User: What is the target, and where does the binder sit?

Model: The target is ribonuclease HII from Methanospirillum hungatei JF-1, an enzyme that cleaves RNA in RNA–DNA hybrids. A 93-residue minibinder lies across several of its loops and helices, including the C-terminal end. All structures and binding changes here are computed predictions, not measurements.

User: Here is the target: MICGVDEAGKGSVLGPMVVAAVGCTDMDDLIALGVADSKKLSSKSREKISADIKAQFPFSIVIRTAHDIDELRRTMTMNEIVARSHAEALIPLNCTCAYVDACDVSEERYEETVSSFSPPDCTIVARHKADSLFPPVSAASIIAKVERDRIIEELSKEYGDIGSGYPSDPVTITYLTKYIRHHNQPPVIARSSWETVKNLLHQKNQSSLLDF

And the starting binder: MKFVVKKENLKELKKFLKKLPPELAELIEIMVLAWLSYVKQAVEEGFKLPIGEPVLPAIPNSPVRLIGKIDEDGDFTVDIEVYEDGKKLKKIN

Predicted complex (target, then binder):
Amino acid sequence: MICGVDEAGKGSVLGPMVVAAVGCTDMDDLIALGVADSKKLSSKSREKISADIKAQFPFSIVIRTAHDIDELRRTMTMNEIVARSHAEALIPLNCTCAYVDACDVSEERYEETVSSFSPPDCTIVARHKADSLFPPVSAASIIAKVERDRIIEELSKEYGDIGSGYPSDPVTITYLTKYIRHHNQPPVIARSSWETVKNLLHQKNQSSLLDF
Amino acid sequence: MKFVVKKENLKELKKFLKKLPPELAELIEIMVLAWLSYVKQAVEEGFKLPIGEPVLPAIPNSPVRLIGKIDEDGDFTVDIEVYEDGKKLKKIN
Repeated sequence: MICGVDEAGKGSVLGPMVVAAVGCTDMDDLIALGVADSKKLSSKSREKISADIKAQFPFSIVIRTAHDIDELRRTMTMNEIVARSHAEALIPLNCTCAYVDACDVSEERYEETVSSFSPPDCTIVARHKADSLFPPVSAASIIAKVERDRIIEELSKEYGDIGSGYPSDPVTITYLTKYIRHHNQPPVIARSSWETVKNLLHQKNQSSLLDF
Repeated sequence: MKFVVKKENLKELKKFLKKLPPELAELIEIMVLAWLSYVKQAVEEGFKLPIGEPVLPAIPNSPVRLIGKIDEDGDFTVDIEVYEDGKKLKKIN
């Protein structure tokens, strides 16, 4: 069985990172679901394709909350956390070969890191833009994004509009800034180890571009 | 790869911000600092970098845009564009 692995939310400041793996015996079966074109589709169409993948193919989901990431970062780099999460997602699928999206500048280094956490009978192939090259990685990308977006939507119902959770999102930054100014601590859904959060905590009394 | 931003460019941006209404200037400064902090971490930790697209969609008709790029030395840097009444005034490099 051939697998693909991808993640959503690696670089977000709020909410989880979601890793997904998808297995297939023939990549053409995934192509037939339109996984290659899903990036151009509406969120509703992407949700339908995700449901179709889950109904027809073996899959696995690993969720790392903001708290989980903060705890793991005490002893690991973020690249190690992502690689370990990629390998963990593969375990239930018992793949003989797995394609992973390279989360390191070096494809070879990332491949070695994921392999070190993976079953020895599973060959790991890491490539940049793997979600554009390999249908099972495209499928994993869709599942990971749909699941993360669902969790973000649930968090927004609880916390008010938090945006996408990325620091480039003004809704996210506005929420985070207001919360920190009011409570003098980050919300529990924030990755407190992120430089964005540390900088906002420092800035509540003094902030300047000149100090950067 | 390193993250490179010139202090003189940040000083020039700060001078531009002083020309804006105080509440708007404060919001933009906070958002620019948050984005710079994220990018610094992204370069240091190997996160996906925002190259080639404007990344500060802070407010409608924002007077500032930050655009990430790779410079001639292979380092990540940022172009700063400033706007008045929706028209680009200049690029701070």

What happens with S37D, Q41K and G52T?

Model: This step is a predicted loss against the baseline, the best design so far. In binder helix 2, S37 hydrogen-bonds to target N199, while Q41 lies against W194 and bonds to the E195 backbone. Loop residue G52 has no lasting contact. The variant cannot be placed reliably, so disruption of those bonds is only a possible cause.

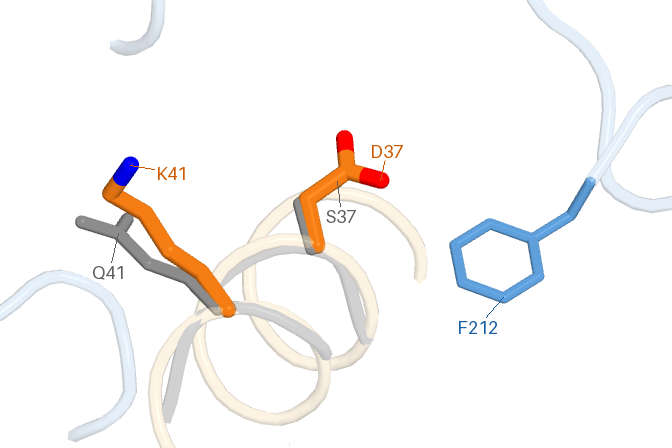
S37D and Q41K are shown near target F212, with the old binder overlaid on the new pose, old side chains gray, new ones orange and target residues blue. Only one of the repeated predictions is pictured each time, with dashes for its possible hydrogen bonds; the text goes by what most predictions agree on, which may be fewer bonds.

User: What about E26W and E45V in helix 2?

Model: They give a predicted loss. Binder E26 and E45 form salt bridges with target R181 and R73, respectively, which neither replacement can make. That may be the cost, though the new pose is uncertain.

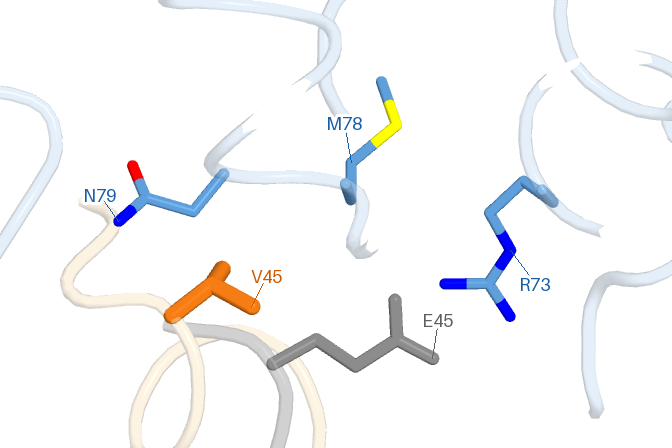
E45V is shown with target R73, M78 and N79.

User: And L27F with F47Q?

Model: Predicted binding is about level, so the baseline stays. In helix 2, F27 reaches target P170, where leucine had no steady contact. In the loop, Q47 keeps phenylalanine's contact with target M78 and hydrogen-bonds to K10 instead of packing against it. Binder E26 loses its salt bridge, perhaps offsetting the additions.

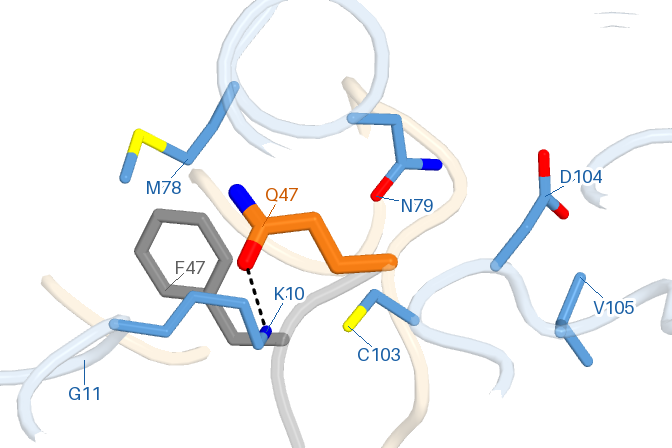
F47Q appears among target K10, M78, N79 and C103.

User: How do K11V, V32Y and Y38K fare?

Model: The predicted loss is large. Binder K11, in helix 1, touches target L210. In helix 2, V32 meets target L209, and Y38 rests on G11 and P167. Tyrosine might crowd the L209 contact, and lysine might poorly replace a packed ring, but there is no dependable pose to check either idea.

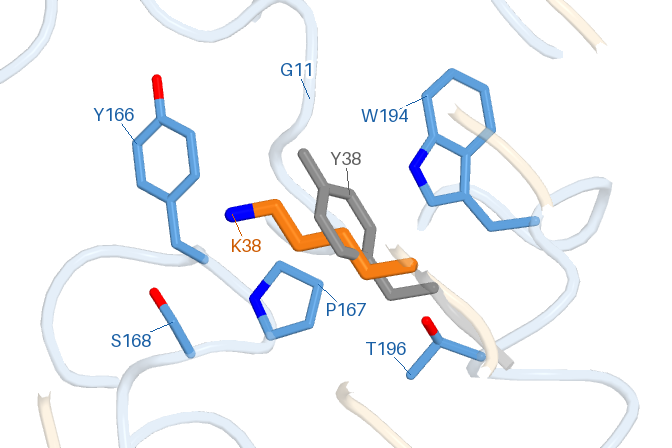
Y38K is drawn with target G11, P167 and W194.

User: What do Y38A, E45W and P57L do?

Model: They bring a predicted loss. Alanine removes the ring lying on target G11 and P167, and tryptophan removes the charge paired with R73. Binder loop residue P57 only grazes target S168. The new placement is unresolved, although this second setback for both Y38 and E45 suggests they matter.

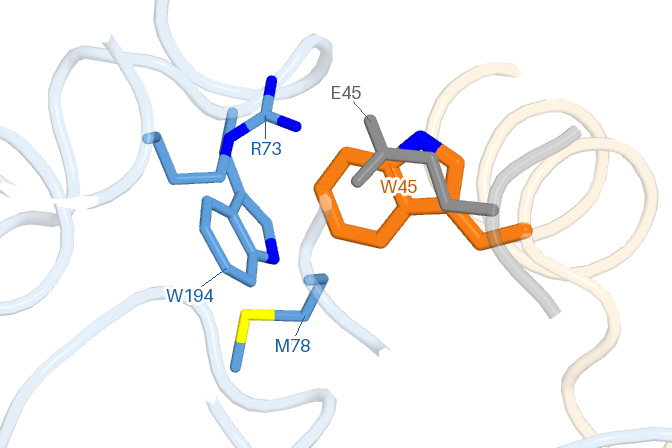
E45W is shown beside target R73, M78 and W194.

User: What comes of E29Y and G46F?

Model: Another predicted loss. In helix 2, E29 lies against target S208 and L209 and bonds to the L209 backbone. Loop residue G46 skims target N79 and C103. Either ring could be hard to accommodate, but the pose is too uncertain to tell.

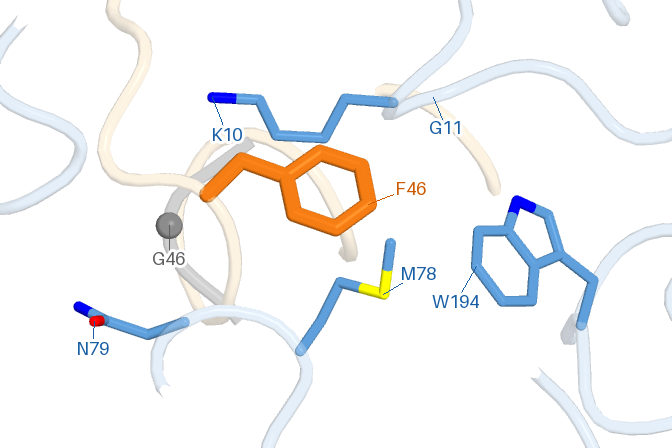
G46F appears with target K10, M78 and N79.

User: How about L33Y and G46E?

Model: This step yields a large predicted gain and becomes the baseline. In helix 2, L33 touched target S208, L209 and F212; Y33 touches N199, S208 and F212. Where glycine made little contact, E46 forms a salt bridge with target R109 and uses its backbone to bond to N79 and V105. Anchoring the loop plausibly helps, though neither swap is tested alone.

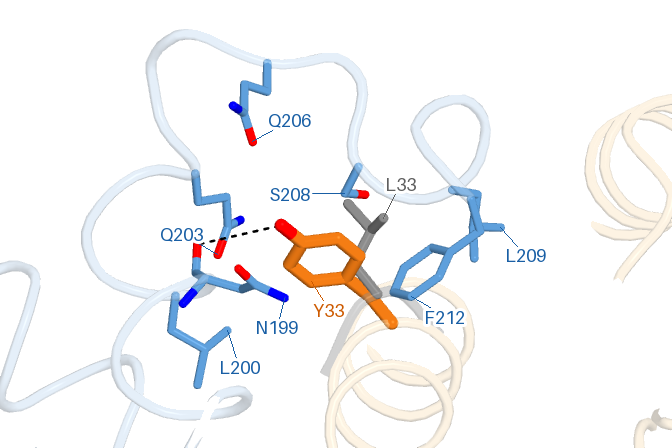
L33Y is shown with target N199, S208, L209 and F212.

User: What follows from Y33Q, S37D and K48P?

Model: There is little predicted change, and none is kept. The pose shifts, and Q33 gives up the ring's packing, merely brushing target N199. D37 preserves serine's bond to N199, so aspartate is tolerable here. In the loop, P48 trades lysine's salt bridge with target D101 for packing against C103, D104 and H128, which may compensate.

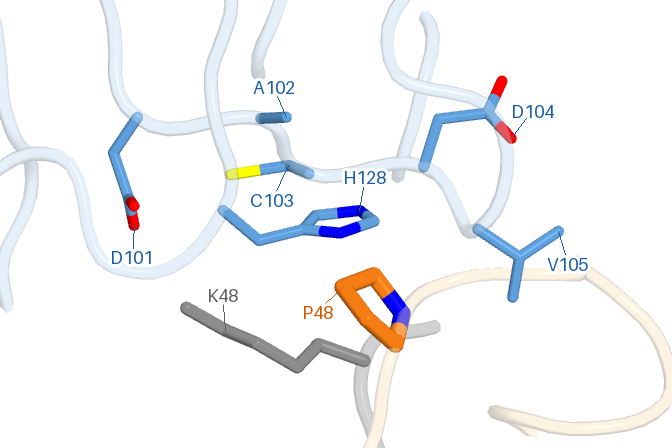
K48P is drawn with target D101, C103, D104 and H128.

User: And K14L, W35Q and F47Q?

Model: A predicted gain carries all three forward. In helix 1, L14 touches target L210 as lysine did, probably a better hydrophobic match. Q35, like the tryptophan before it, only skims target S168, while Q47 loosens the contacts with K10 and M78. Elsewhere, binder Y33 gains a bond to target E195, but A34 loses one to T196. These contacts single out no cause.

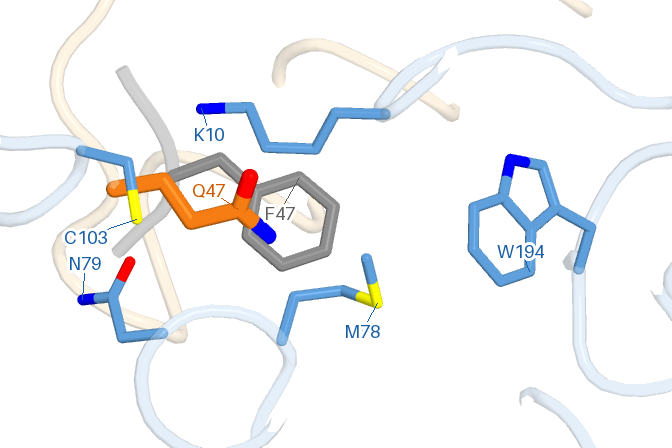
F47Q appears beside target K10, M78 and N79.

User: What is the result of M31N and L56G?

Model: It is a large predicted loss. In helix 2, M31 packs against target S168, P170 and I173, whereas N31 bonds to the P167 backbone. Loop residue L56 covers target G11 and P167, but glycine scarcely reaches S168. Lost hydrophobic packing and a floppier loop could both contribute.

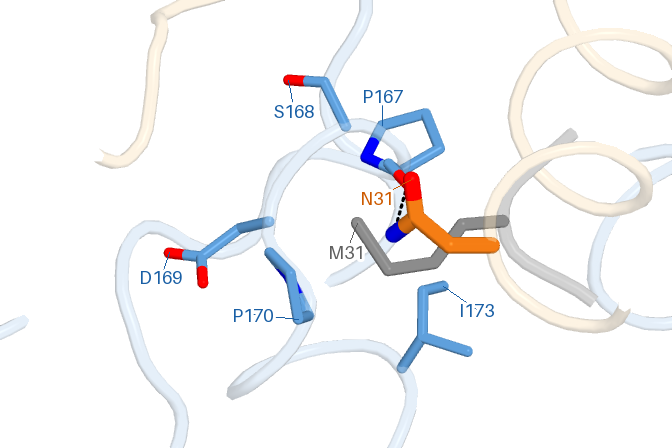
M31N is shown with target P167, S168, P170 and I173.

User: What about L13W, E46W and P57W?

Model: Together they cause a large predicted loss, and the pose shifts. In helix 1, W13 firms up leucine's faint contact with target L209 and bonds to S207. W46 settles against target G11, M78 and W194, but forfeits the R109 salt bridge and V105 bond. W57 loses proline's contacts with target Y166 and S168. Added bulk seems a poor substitute for those loop interactions.

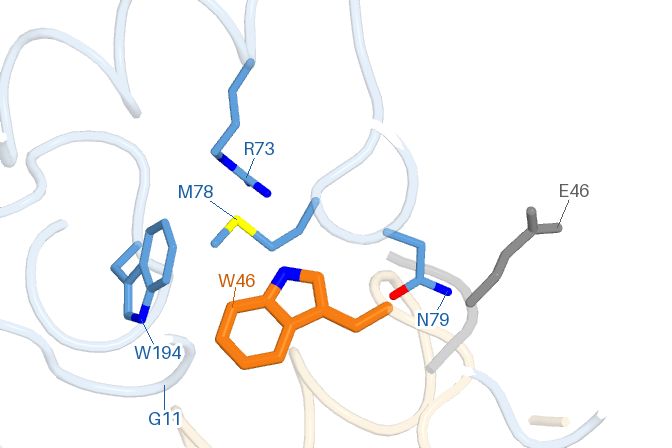
E46W is shown with target G11, M78 and W194, the old binder overlaid on the new pose.

User: How do K7V and Y33S compare?

Model: The prediction is essentially unchanged, and the baseline stands. In helix 1, V7 drops lysine's bonds to the backbone of target L210 and F212. S33 sheds tyrosine's E195 bond and broad packing, just grazing N199. The contacts do not explain this tolerance, which hints that G46E mattered more than L33Y earlier.

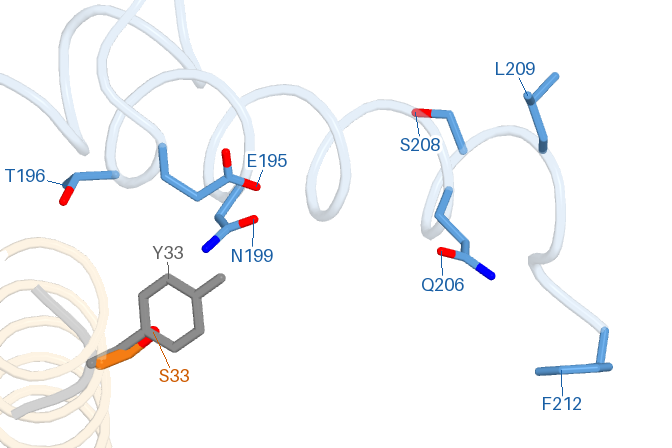
Y33S is drawn with target E195, N199 and F212.

User: What happens with E29K and M31N?

Model: They produce a predicted gain and join the baseline. K29 lies against target L209, as glutamate did. N31 exchanges methionine's packing for a bond to the target S168 backbone, a suitable partner for an amide. Neither swap can claim the credit alone, but L56G now looks the likelier cause of the earlier loss with M31N.

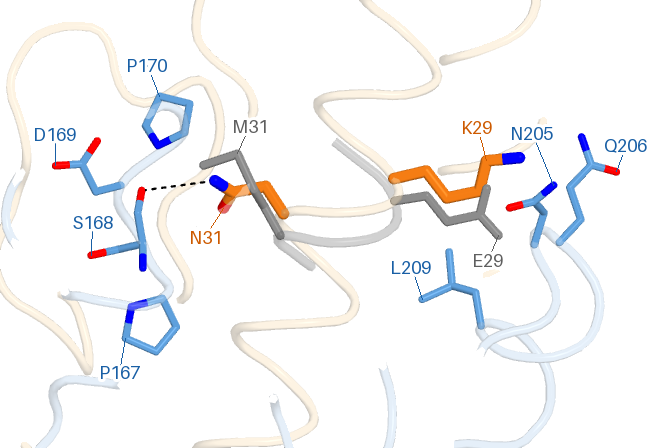
M31N and E29K appear with target S168, P170 and L209.

User: And L36E with K48L?

Model: That step ends in a large predicted loss. In helix 2, L36 rests against target F212, which glutamate hardly reaches. L48 retains lysine's backbone bond to target C103 and its H128 contact, and adds packing on C103. Putting a charge beside the F212 ring is therefore the more plausible problem.

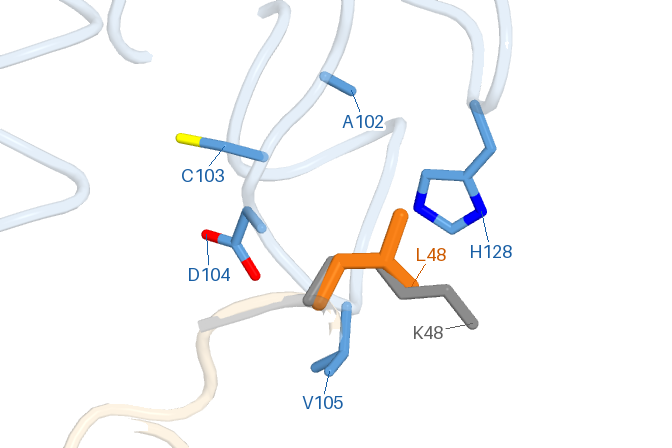
K48L is shown with target C103, D104 and H128.

User: Which design is best overall?

Model: The one carrying K14L, E29K, M31N, L33Y, W35Q, G46E and F47Q, a large predicted gain over the start with a confidently modelled interface.

Its sequence is: MKFVVKKENLKELLKFLKKLPPELAELIKINVYAQLSYVKQAVEEEQKLPIGEPVLPAIPNSPVRLIGKIDEDGDFTVDIEVYEDGKKLKKIN

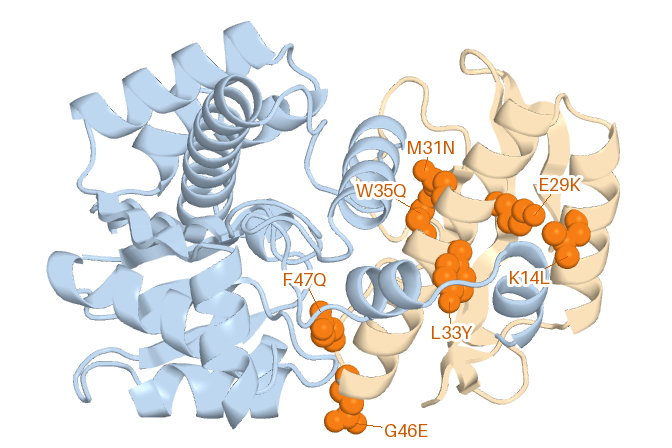
The final complex shows the target in pale blue and the binder in pale orange, with side chains that differ from the start as orange spheres.

User: What does this target want from a binder?

Model: Since swaps came in groups, each preference is an inference. The predictions favor glutamates at binder positions 45 and 46, facing target R73 and R109, with the loop backbone bonded to N79, C103 and V105. They favor binder Y38, L56 and P57 packed around target G11 and the Y166–S168 loop, and aliphatic side chains at 14, 32 and 36 against target L209, L210 and F212. Polar binder residues N31, S37 and Q41 supply hydrogen bonds to target S168, N199 and E195, while positions 33 and 47 accept varied side chains. The predictions disfavor aromatic residues at 46, charges at 36 or 38, uncharged replacements at 45, and removing L56 or P57.